The starting design was a 66-residue minibinder modelled against a polyketide cyclase from Actinomycetes. Every structure and effect described here is a computed prediction, unconfirmed by experiment.

Target sequence: MRFSMSRHISAPAEEVWVLLTDVGRWPEWGPSVTGAELYAPCLMAGSTGRVRTLPGITLPFTVTEFDAGRSWSWAVAGIRATGHAVVPEGEGCRLTFTVPWWAPAYLPVCAAALRRIAKITARPVSPP

Starting design: GITFEFDLPDFGTSTTIHGIDNPEEFDSFVDMARALAESADPDSEAGRLYKEVADAAYDYKQSLNN

Predicted starting complex, target first:
Amino acid sequence: MRFSMSRHISAPAEEVWVLLTDVGRWPEWGPSVTGAELYAPCLMAGSTGRVRTLPGITLPFTVTEFDAGRSWSWAVAGIRATGHAVVPEGEGCRLTFTVPWWAPAYLPVCAAALRRIAKITARPVSPP
Amino acid sequence: GITFEFDLPDFGTSTTIHGIDNPEEFDSFVDMARALAESADPDSEAGRLYKEVADAAYDYKQSLNN
């Protein structure tokens, strides 16, 4: 049993994919992430790195699944963590986060992350 | 496996529960979500989210018994 939570994003899937895969940008949308380092040139299956969490704990991670432009999943400290997927939908995309069934406490974190990504990628309504 | 989809309109999201084939896992999830909703600040975003998820899952569980 797994849970997925999804939201329509009014931006192209490619734009959202950059936010999902650029580890330097994870703190912008991941409420539990304060920093990250990747030990590879880019995120791919088997990539390793470290993630800093609240309250400042640093944990190793491994990318366990990776489908370029579509989805990736990871394990943190050897424990299955979240899955992330983006697919085109209308003129934007649908962003989906997936969590294990035994981790319902993570659902608000996923909801906040989805909201933050929607805000980051929102089309500007004011002049540059 | 069995899936259950429901909306979270206050959060602009939809939720899918996948693989509802083990009633013990599902019952455990419903209990955990309700406990989290009861212990959280009901005016907080997390508390409102837990309540909506728990209520939807509980209602689905009840519908299977009818």
């Amino acid at each position: 049993m797994r849970f997925s939570m999804s939201r329509h994003i009014s931006a192209p899937a490619e734009e959202v994919w950059v936010l999902l895969t650029d580890v330097g940008r994870w703190p912008e949308w991941g409420p539990s992430v304060t920093g990250a380092e990747l030990y590879a040139p880019c995120l791919m299956a088997g990539s390793t790195g470290r993630v800093r969490t609240l309250p400042g704990i640093t944990l190793p991670f491994t990318v366990t699944e990776f489908d370029a432009g579509r989805s990736w999943s990871w394990a943190v400290a050897g424990i299955r963590a979240t899955g992330h997927a983006v697919v085109p939908e209308g003129e934007g995309c649908r962003l989906t986060f997936t969590v294990p069934w035994w981790a319902p406490a993570y659902l608000p974190v996923c909801a906040a992350a989805l909201r933050r990504i929607a805000k980051i990628t929102a089309r500007p309504v004011s002049p540059p | 496996g069995i899936t259950f989809e429901f909306d979270l309109p206050d959060f602009g999201t939809s939720t899918t529960i996948h693989g509802i084939d083990n009633p013990e896992e599902f019952d455990s999830f419903v209990d955990m979500a309700r406990a989290l909703a009861e212990s959280a600040d009901p005016d907080s975003e997390a508390g409102r989210l837990y309540k909506e998820v728990a209520d939807a899952a509980y209602d689905y569980k009840q519908s299977l018994n009818n």

The binder's second strand paired with a target strand, with Ser14, Thr16 and His18 making backbone hydrogen bonds to target Ser6, Ser4 and Arg2. Its two helices covered a largely nonpolar surface comprising target Met1, Phe3, Trp101 and the helical stretch from Pro104 to Pro108. Binder Glu45 formed a salt bridge with target Arg115. Each new design was made from the best so far, the incumbent, and compared with it.

## Design 1: G19A, F26I, F29V, Y50H

Loop residue Gly19 grazed target Met1. In the first helix, Phe26 lay against Met1 and Phe29 against target Met1, Phe3, Pro104 and Leu107. In the second, Tyr50 contacted target Ala105 and Pro108 and hydrogen-bonded to the Ala105 backbone.

With all four substituted, the predicted grip loosened, and the binder could not be placed reliably. Shrinking three aromatic side chains at once may have removed too much nonpolar surface, though no single substitution could be blamed.

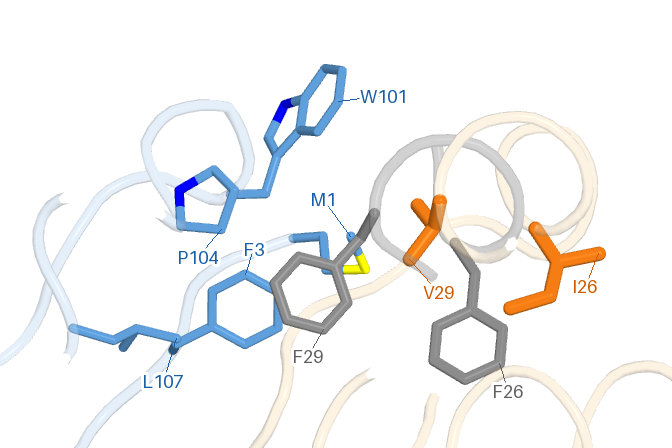
F29V and F26I laid onto the earlier design's pose near target Met1, Phe3 and Leu107, with old side chains gray, new ones orange and target residues blue. These views use one predicted model apiece and draw its polar contacts as dashes; the discussion ignores those that don't recur across predictions.

## Design 2: E25W

Glu25, in the first helix, rested against target Trp101. The binder bearing E25W was predicted to stick less well than the incumbent, and its position on the target was uncertain. Tryptophan may have been too bulky here, but there were no dependable contacts to check that against.

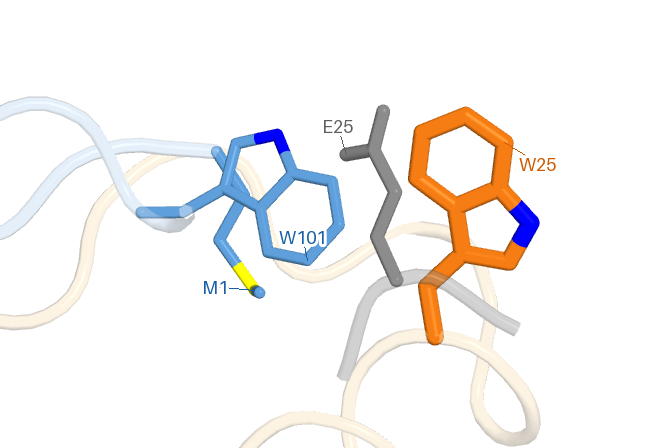
E25W with target Met1 and Trp101.

## Design 3: T13V, S14T, L49I

On the pairing strand, Thr13 touched target Met5 and Ser14 bonded to Ser6. Leu49, in the second helix, contacted target Leu107 and Pro108. In the modelled complex, the triple variant bound far more favorably and became the incumbent.

Val13 reached target Leu114 as well as Met5, Thr14 kept the backbone pairing, and Ile49 retained Pro108. Replacing threonine's hydroxyl with a methyl plausibly suited the nonpolar surroundings of position 13, and β-branched residues such as Thr14 generally favor strands. The individual contributions were not separated.

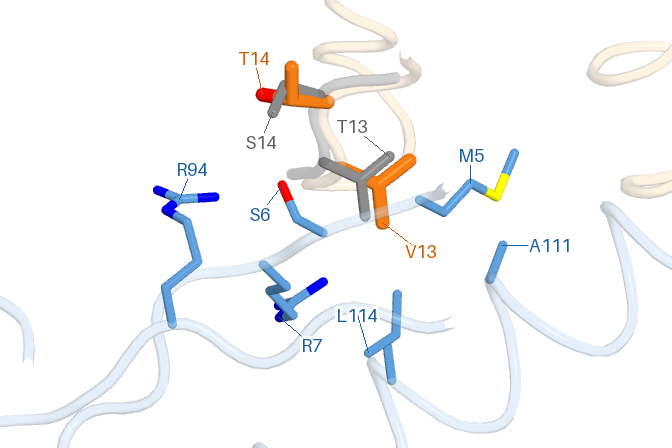
T13V and S14T with target Met5, Ser6 and Leu114.

## Design 4: F11L

Phe11, in the loop before the pairing strand, made a backbone hydrogen bond to target Arg7. The predicted interface with F11L was worse than the incumbent's.

Leu11 kept that bond, but binder Gly12 lost its own to Arg7, and Val13 lost contact with target Met5. The ring may therefore have acted indirectly, holding the loop and the start of the strand in position.

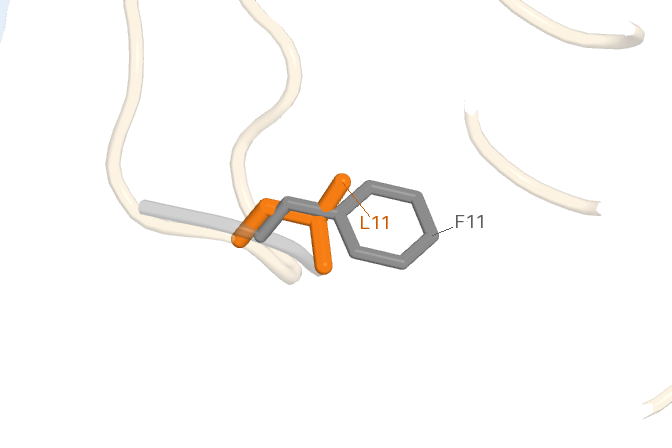
F11L, with no target residue close enough to be drawn.

## Design 5: G19A, E25Q, E45R, I49L

Gly19 skimmed target Met1, Glu25 lay on Trp101, Glu45 paired with Arg115, and Ile49 touched Pro108. According to the model, substituting all four decreased binding.

Ala19 still only skimmed Met1, while Gln25 added contact with it and Leu49 added target Met5 and Leu107. However, Arg45 placed a positive charge beside target Arg115. Turning attraction into repulsion was a likely cost, although Val13's contact with Met5 and Tyr50's hydrogen bond also disappeared.

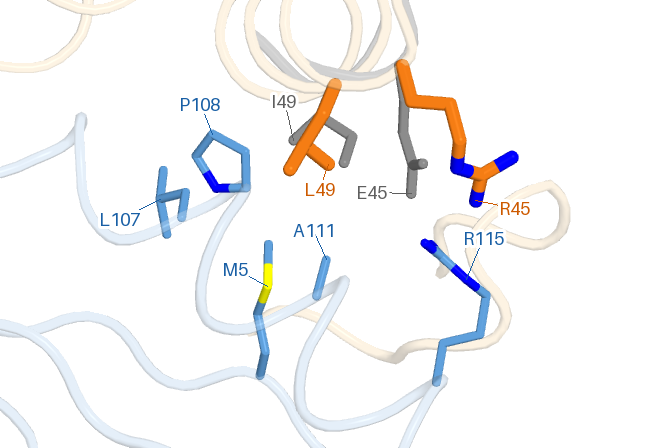
I49L and E45R with target Met5, Leu107, Pro108 and Arg115.

## Design 6: Y50F

Tyr50 lay against target Ala105 and Pro108, its hydroxyl bonded to the Ala105 backbone. Y50F seemed to leave predicted complex formation unaffected, and the incumbent stayed.

Phe50 preserved both packing contacts without the hydrogen bond. The hydroxyl apparently added little, perhaps because its bond to the target merely replaced one to water.

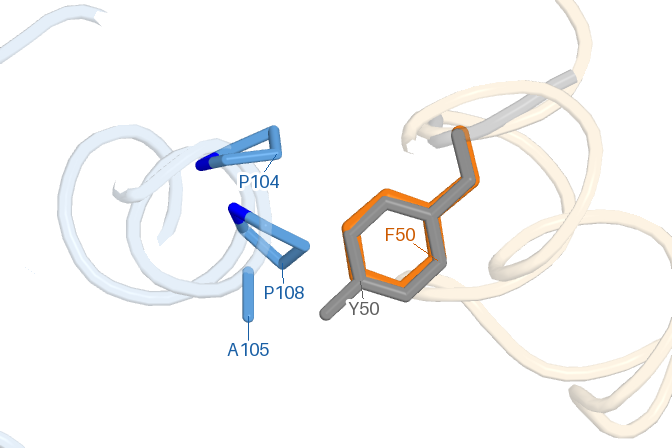
Y50F with target Pro104, Ala105 and Pro108.

## Design 7: L8S, V13L, L36I

Leu8, on the first strand, brushed target Met5, and Val13 contacted Met5 and Leu114. Leu36, in the first helix, covered target Pro104 and Ala105. The variant's predicted grip loosened greatly.

Ser8 made no lasting contact, Leu13 traded both partners for target Ala111, and Ile36 kept only Pro104. Binder Met32 also lost target Trp102. Nonpolar packing had thinned in several places, which a new hydrogen bond from Glu25 to the target's Met1 backbone apparently could not offset.

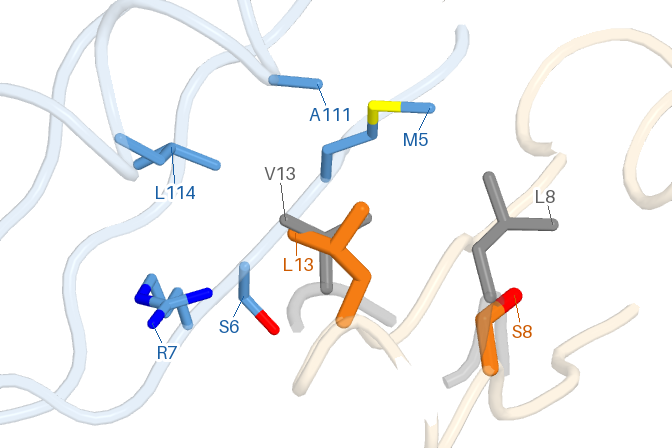
V13L and L8S with target Met5, Ala111 and Leu114.

## Design 8: T15F

Thr15, midway along the pairing strand, made only glancing contact with target Ser4 and Met5. The binder bearing T15F was predicted to stick about as well as the incumbent and was not retained.

Phe15 reached target Phe3, Met5 and Leu107, while Gly12 lost its bond to target Arg7. There was evidently room for a ring, but the extra packing brought no net benefit.

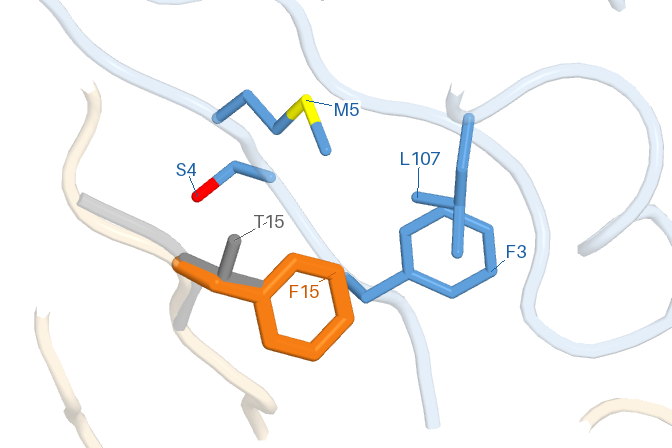
T15F with target Phe3, Met5 and Leu107.

## Design 9: T15M, S28Y, M32K

Thr15 was substituted again, together with two residues of the first helix: Ser28, which grazed target Trp101, and Met32, which lay against Trp101, Trp102 and Pro104. In the modelled complex, this variant bound about as favorably as the incumbent, which remained in place.

Met15 reached the same three target residues as Phe15 had. Tyr28 covered both tryptophans, whereas Lys32 kept only Pro104. Gains and losses around the tryptophans may have cancelled.

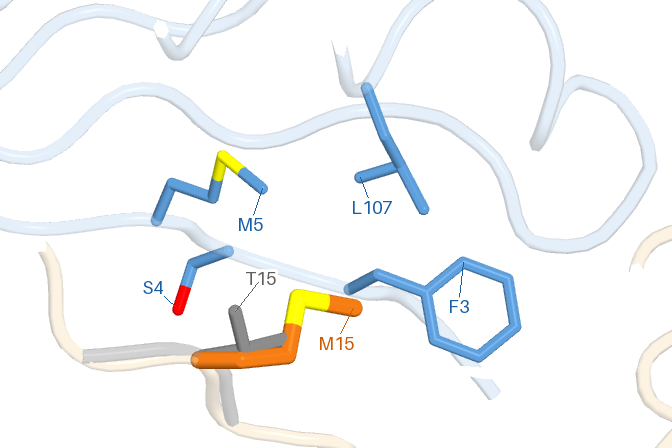
T15M with target Phe3, Met5 and Leu107.

## Design 10: T14Y

Thr14 paired with target Ser6 through its backbone. With T14Y, the predicted interface was poorer than the incumbent's.

The pairing survived, and Val13 even gained contact with target Ala111, so the contacts did not explain the decline. A compact side chain may simply have suited this strand position better than a large ring.

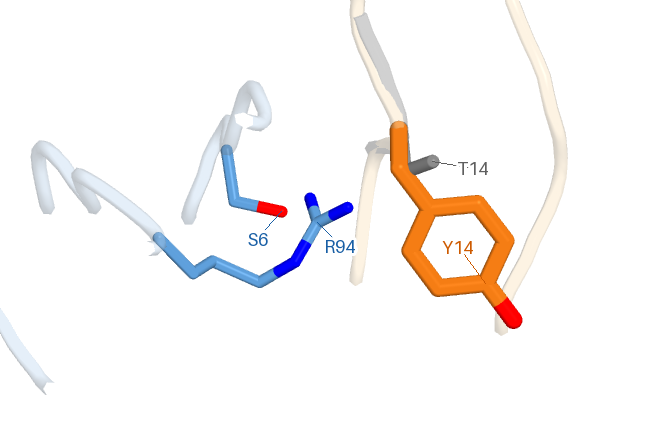
T14Y with target Ser6 and Arg94.

## Design 11: F29M, Y50F, V53D

Phe29 contacted target Phe3 and Pro104, Tyr50 lay on Ala105 and Pro108, and Val53, in the second helix, touched Leu107. According to the model, the three substitutions sharply decreased binding, leaving no trustworthy arrangement of the complex.

Y50F had been neutral alone, so suspicion fell on the other two. Aspartate would be costly to bury against a leucine, and flexible methionine might not replace the flat surface of Phe29.

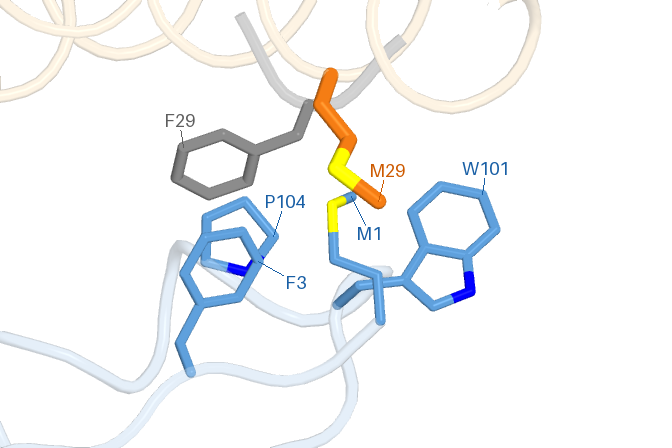
F29M laid onto the earlier design's pose near target Met1, Phe3, Trp101 and Pro104.

## Design 12: F11L, F29Y, Y50F

Phe11 bonded to target Arg7, Phe29 sat against Phe3 and Pro104, and Tyr50 met Ala105 and Pro108. Relative to the incumbent, this combination was predicted to disfavor complex formation strongly.

Leu11 kept its backbone bond, but the Gly12 and Val13 contacts lost with F11L alone vanished again. Phe50 kept its packing without the hydrogen bond, and Tyr29 added target Met1. The larger decline suggested that a hydroxyl at position 29 suited its nonpolar surroundings poorly, though F29Y was not tested alone.

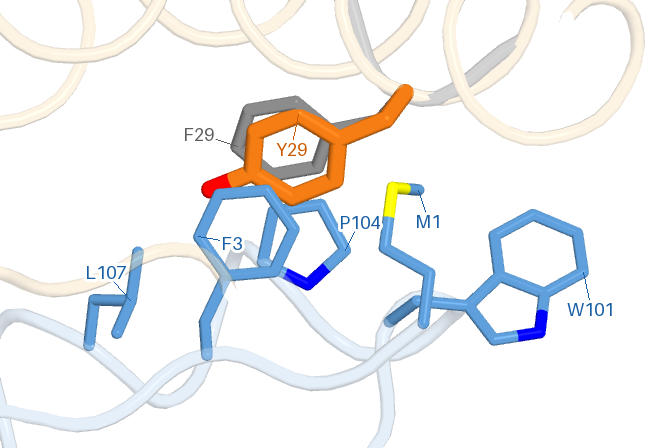
F29Y with target Met1, Phe3, Pro104 and Leu107.

## Design 13: T15V

Thr15 lay at the margin of target Ser4 and Met5. With T15V the predicted grip tightened, and this design became the incumbent.

Val15 touched those residues just as lightly. Elsewhere, Glu25 gained a hydrogen bond to the target's Met1 backbone, while Gly12 lost target Arg7 and Ile17 lost Phe3. These shifts offered no clear explanation. Valine may have helped by removing a hydroxyl from nonpolar surroundings while keeping the strand-favoring branched shape that phenylalanine and methionine lacked.

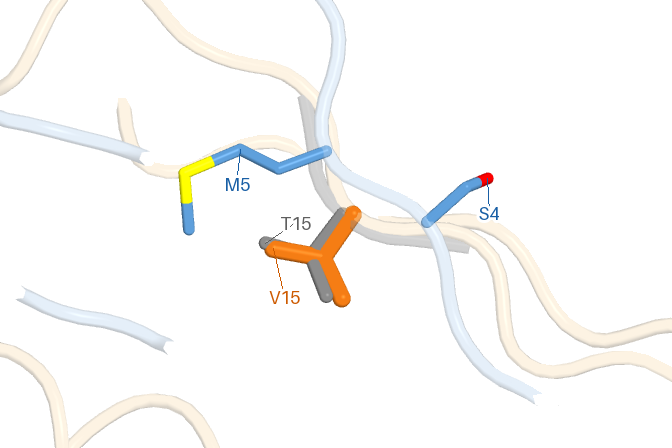
T15V with target Ser4 and Met5.

## Design 14: I17V, E25S, A46R

Ile17, on the pairing strand, touched target Met1. Glu25 now both contacted and hydrogen-bonded to target Met1 and Trp101, and Ala46, in the second helix, met Pro108. The binder bearing the three substitutions was predicted to stick less well than the incumbent.

Val17 contacted Met1 and Phe3, and Arg46 kept Pro108. Ser25, however, made neither hydrogen bond and no longer reached Trp101, which binder Ser28 also lost. Serine's short reach was a plausible cause, though not an isolated one.

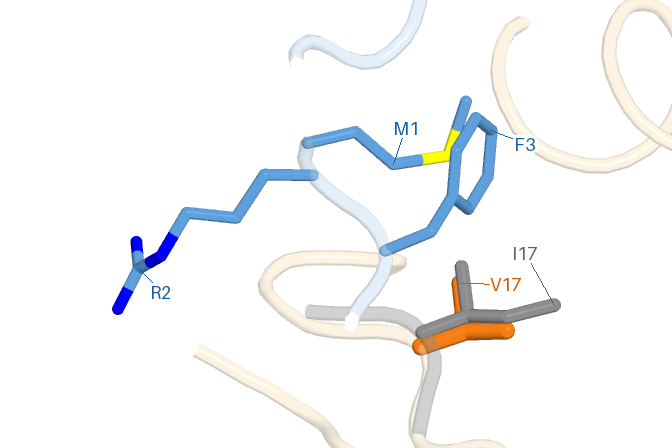
I17V with target Met1, Arg2 and Phe3.

## Design 15: T16K

Thr16 made a backbone pairing with target Ser4. In the modelled complex, the T16K variant bound about as favorably as the incumbent and was set aside.

Lys16 preserved the pairing, and Val15 settled against target Met5. Position 16 appeared to contribute mainly through its backbone, leaving room for a long, charged side chain.

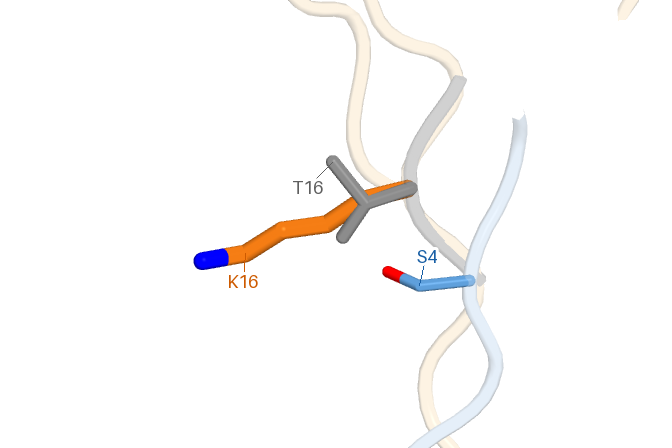
T16K with target Ser4.

## Design 16: E45D

Glu45, in the second helix, formed the salt bridge with target Arg115. The predicted interface with E45D was better, and the substitution was carried forward.

Asp45 kept the bridge, and Tyr50 gained contact with target Leu107. The shorter acid may have let the helix settle closer, or sacrificed less flexibility on pairing.

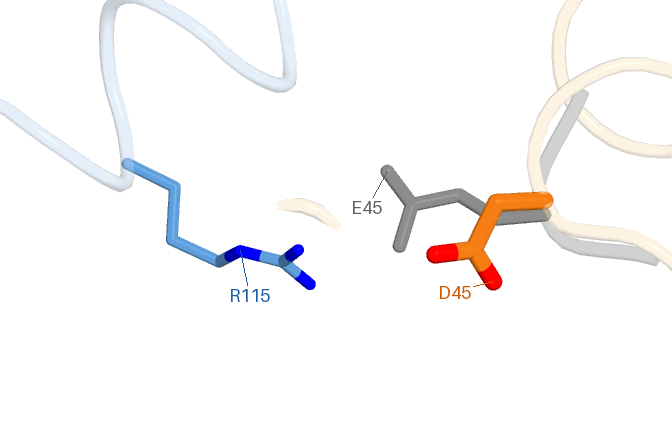
E45D with target Arg115.

## Design 17: S28R, A40T, E52K

Ser28 rested on target Trp101, while Ala40, in a loop, and Glu52, in the second helix, had no persistent target contact. According to the model, these substitutions together decreased binding.

Arg28 still met Trp101, and Thr40 and Lys52 stayed clear of the target. Yet Asp45 lost its salt bridge, and Ile49 and Tyr50 both lost target Leu107. The second helix had probably shifted, although which substitution moved it was unclear.

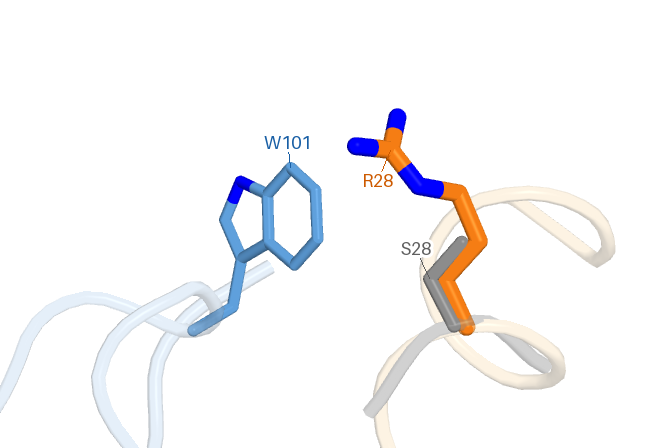
S28R with target Trp101.

## Design 18: T3N, A33V, E52K, A54G

Ala33, in the first helix, only brushed target Pro104. Thr3, on the first strand, and Glu52 and Ala54, in the second helix, made no regular contact with the target. Relative to the incumbent, the four substitutions were predicted to favor complex formation, and all were retained.

Val33 packed against target Pro104 and Leu107, while the other three remained outside the interface. Filling a small nonpolar gap was the most direct explanation, but A33V was not tested alone.

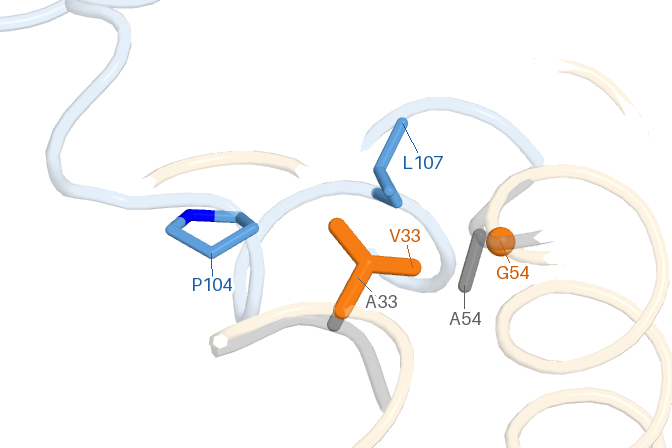
A33V and A54G with target Pro104 and Leu107.

## Design 19: V13Y, V15N, I49V, Y50F

Val13 contacted target Met5, and Val15 grazed Ser4 and Met5. Ile49 and Tyr50 both covered target Leu107 and Pro108, with Tyr50 also touching and bonding to Ala105. The variant's predicted grip loosened markedly.

Tyr13 spread over target Met5, Arg7, Ala111 and Leu114 and bonded to the Ala111 backbone. Asn15 met target Phe3 and Met5, but Val49 lost Pro108, and Phe50 lost Leu107 and the hydrogen bond. Packing on Phe3 was rearranged, and the bonds from Phe11 to target Arg7 and Glu25 to target Trp101 disappeared. Bulk at position 13 and a polar amide at 15 may have disturbed the fit despite the new contacts.

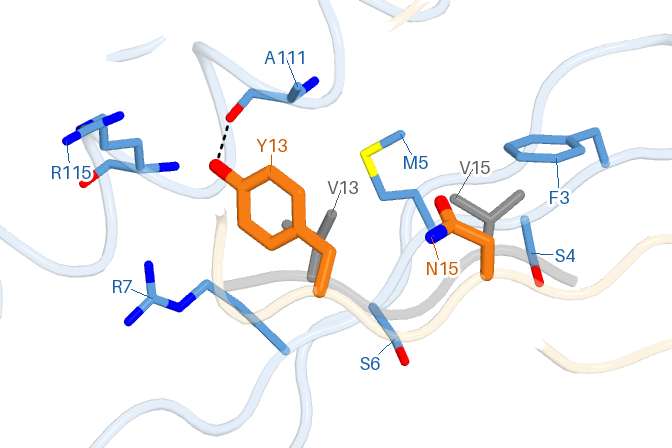
V13Y and V15N with target Phe3, Met5, Arg7 and Ala111.

## The resulting binder

Design 18 was the best overall, with a confidently modelled interface and far better predicted binding than the start. It carried T3N, T13V, S14T, T15V, A33V, E45D, L49I, E52K and A54G.

Final design: GINFEFDLPDFGVTVTIHGIDNPEEFDSFVDMVRALAESADPDSDAGRIYKKVGDAAYDYKQSLNN

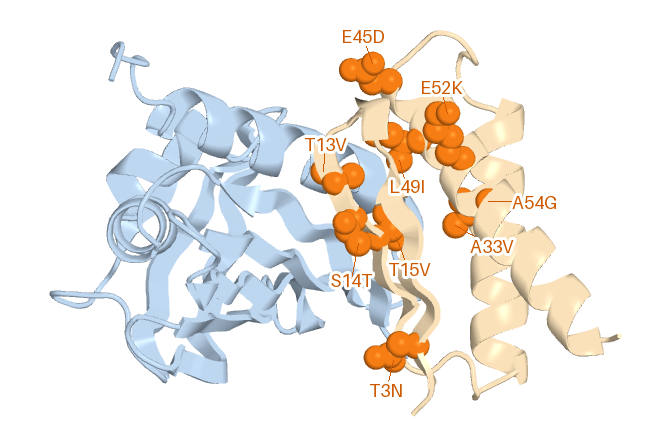
The whole final complex, with the target pale blue, the binder pale orange and side chains that differ from the start as orange spheres.

## What the predictions favored

The predictions favored a binder strand paired with target Arg2, Ser4 and Ser6 through positions 18, 16 and 14, preceded by Phe11. Small, branched side chains suited positions 13 to 15, with valine at 13 and 15 near target Met5. Position 16 tolerated lysine.

On the helices, the best design placed Phe26, Phe29, Met32, Val33, Leu36, Ile49 and Val53 over the nonpolar surface around target Met1, Phe3, Pro104, Leu107 and Pro108. Position 50 accepted either aromatic ring, tyrosine or phenylalanine, and Glu25 bridged target Met1 and Trp101. Aspartate was preferred at 45, near target Arg115, although its salt bridge was not among the final model's contacts.

The predictions disfavored leucine at 11, tyrosine at 14 and tryptophan at 25. Combined substitutions also cautioned against replacing Phe29, enlarging Val13, putting a positive charge beside target Arg115 or setting an acid against target Leu107. Additional contacts alone were no guarantee of better predicted binding.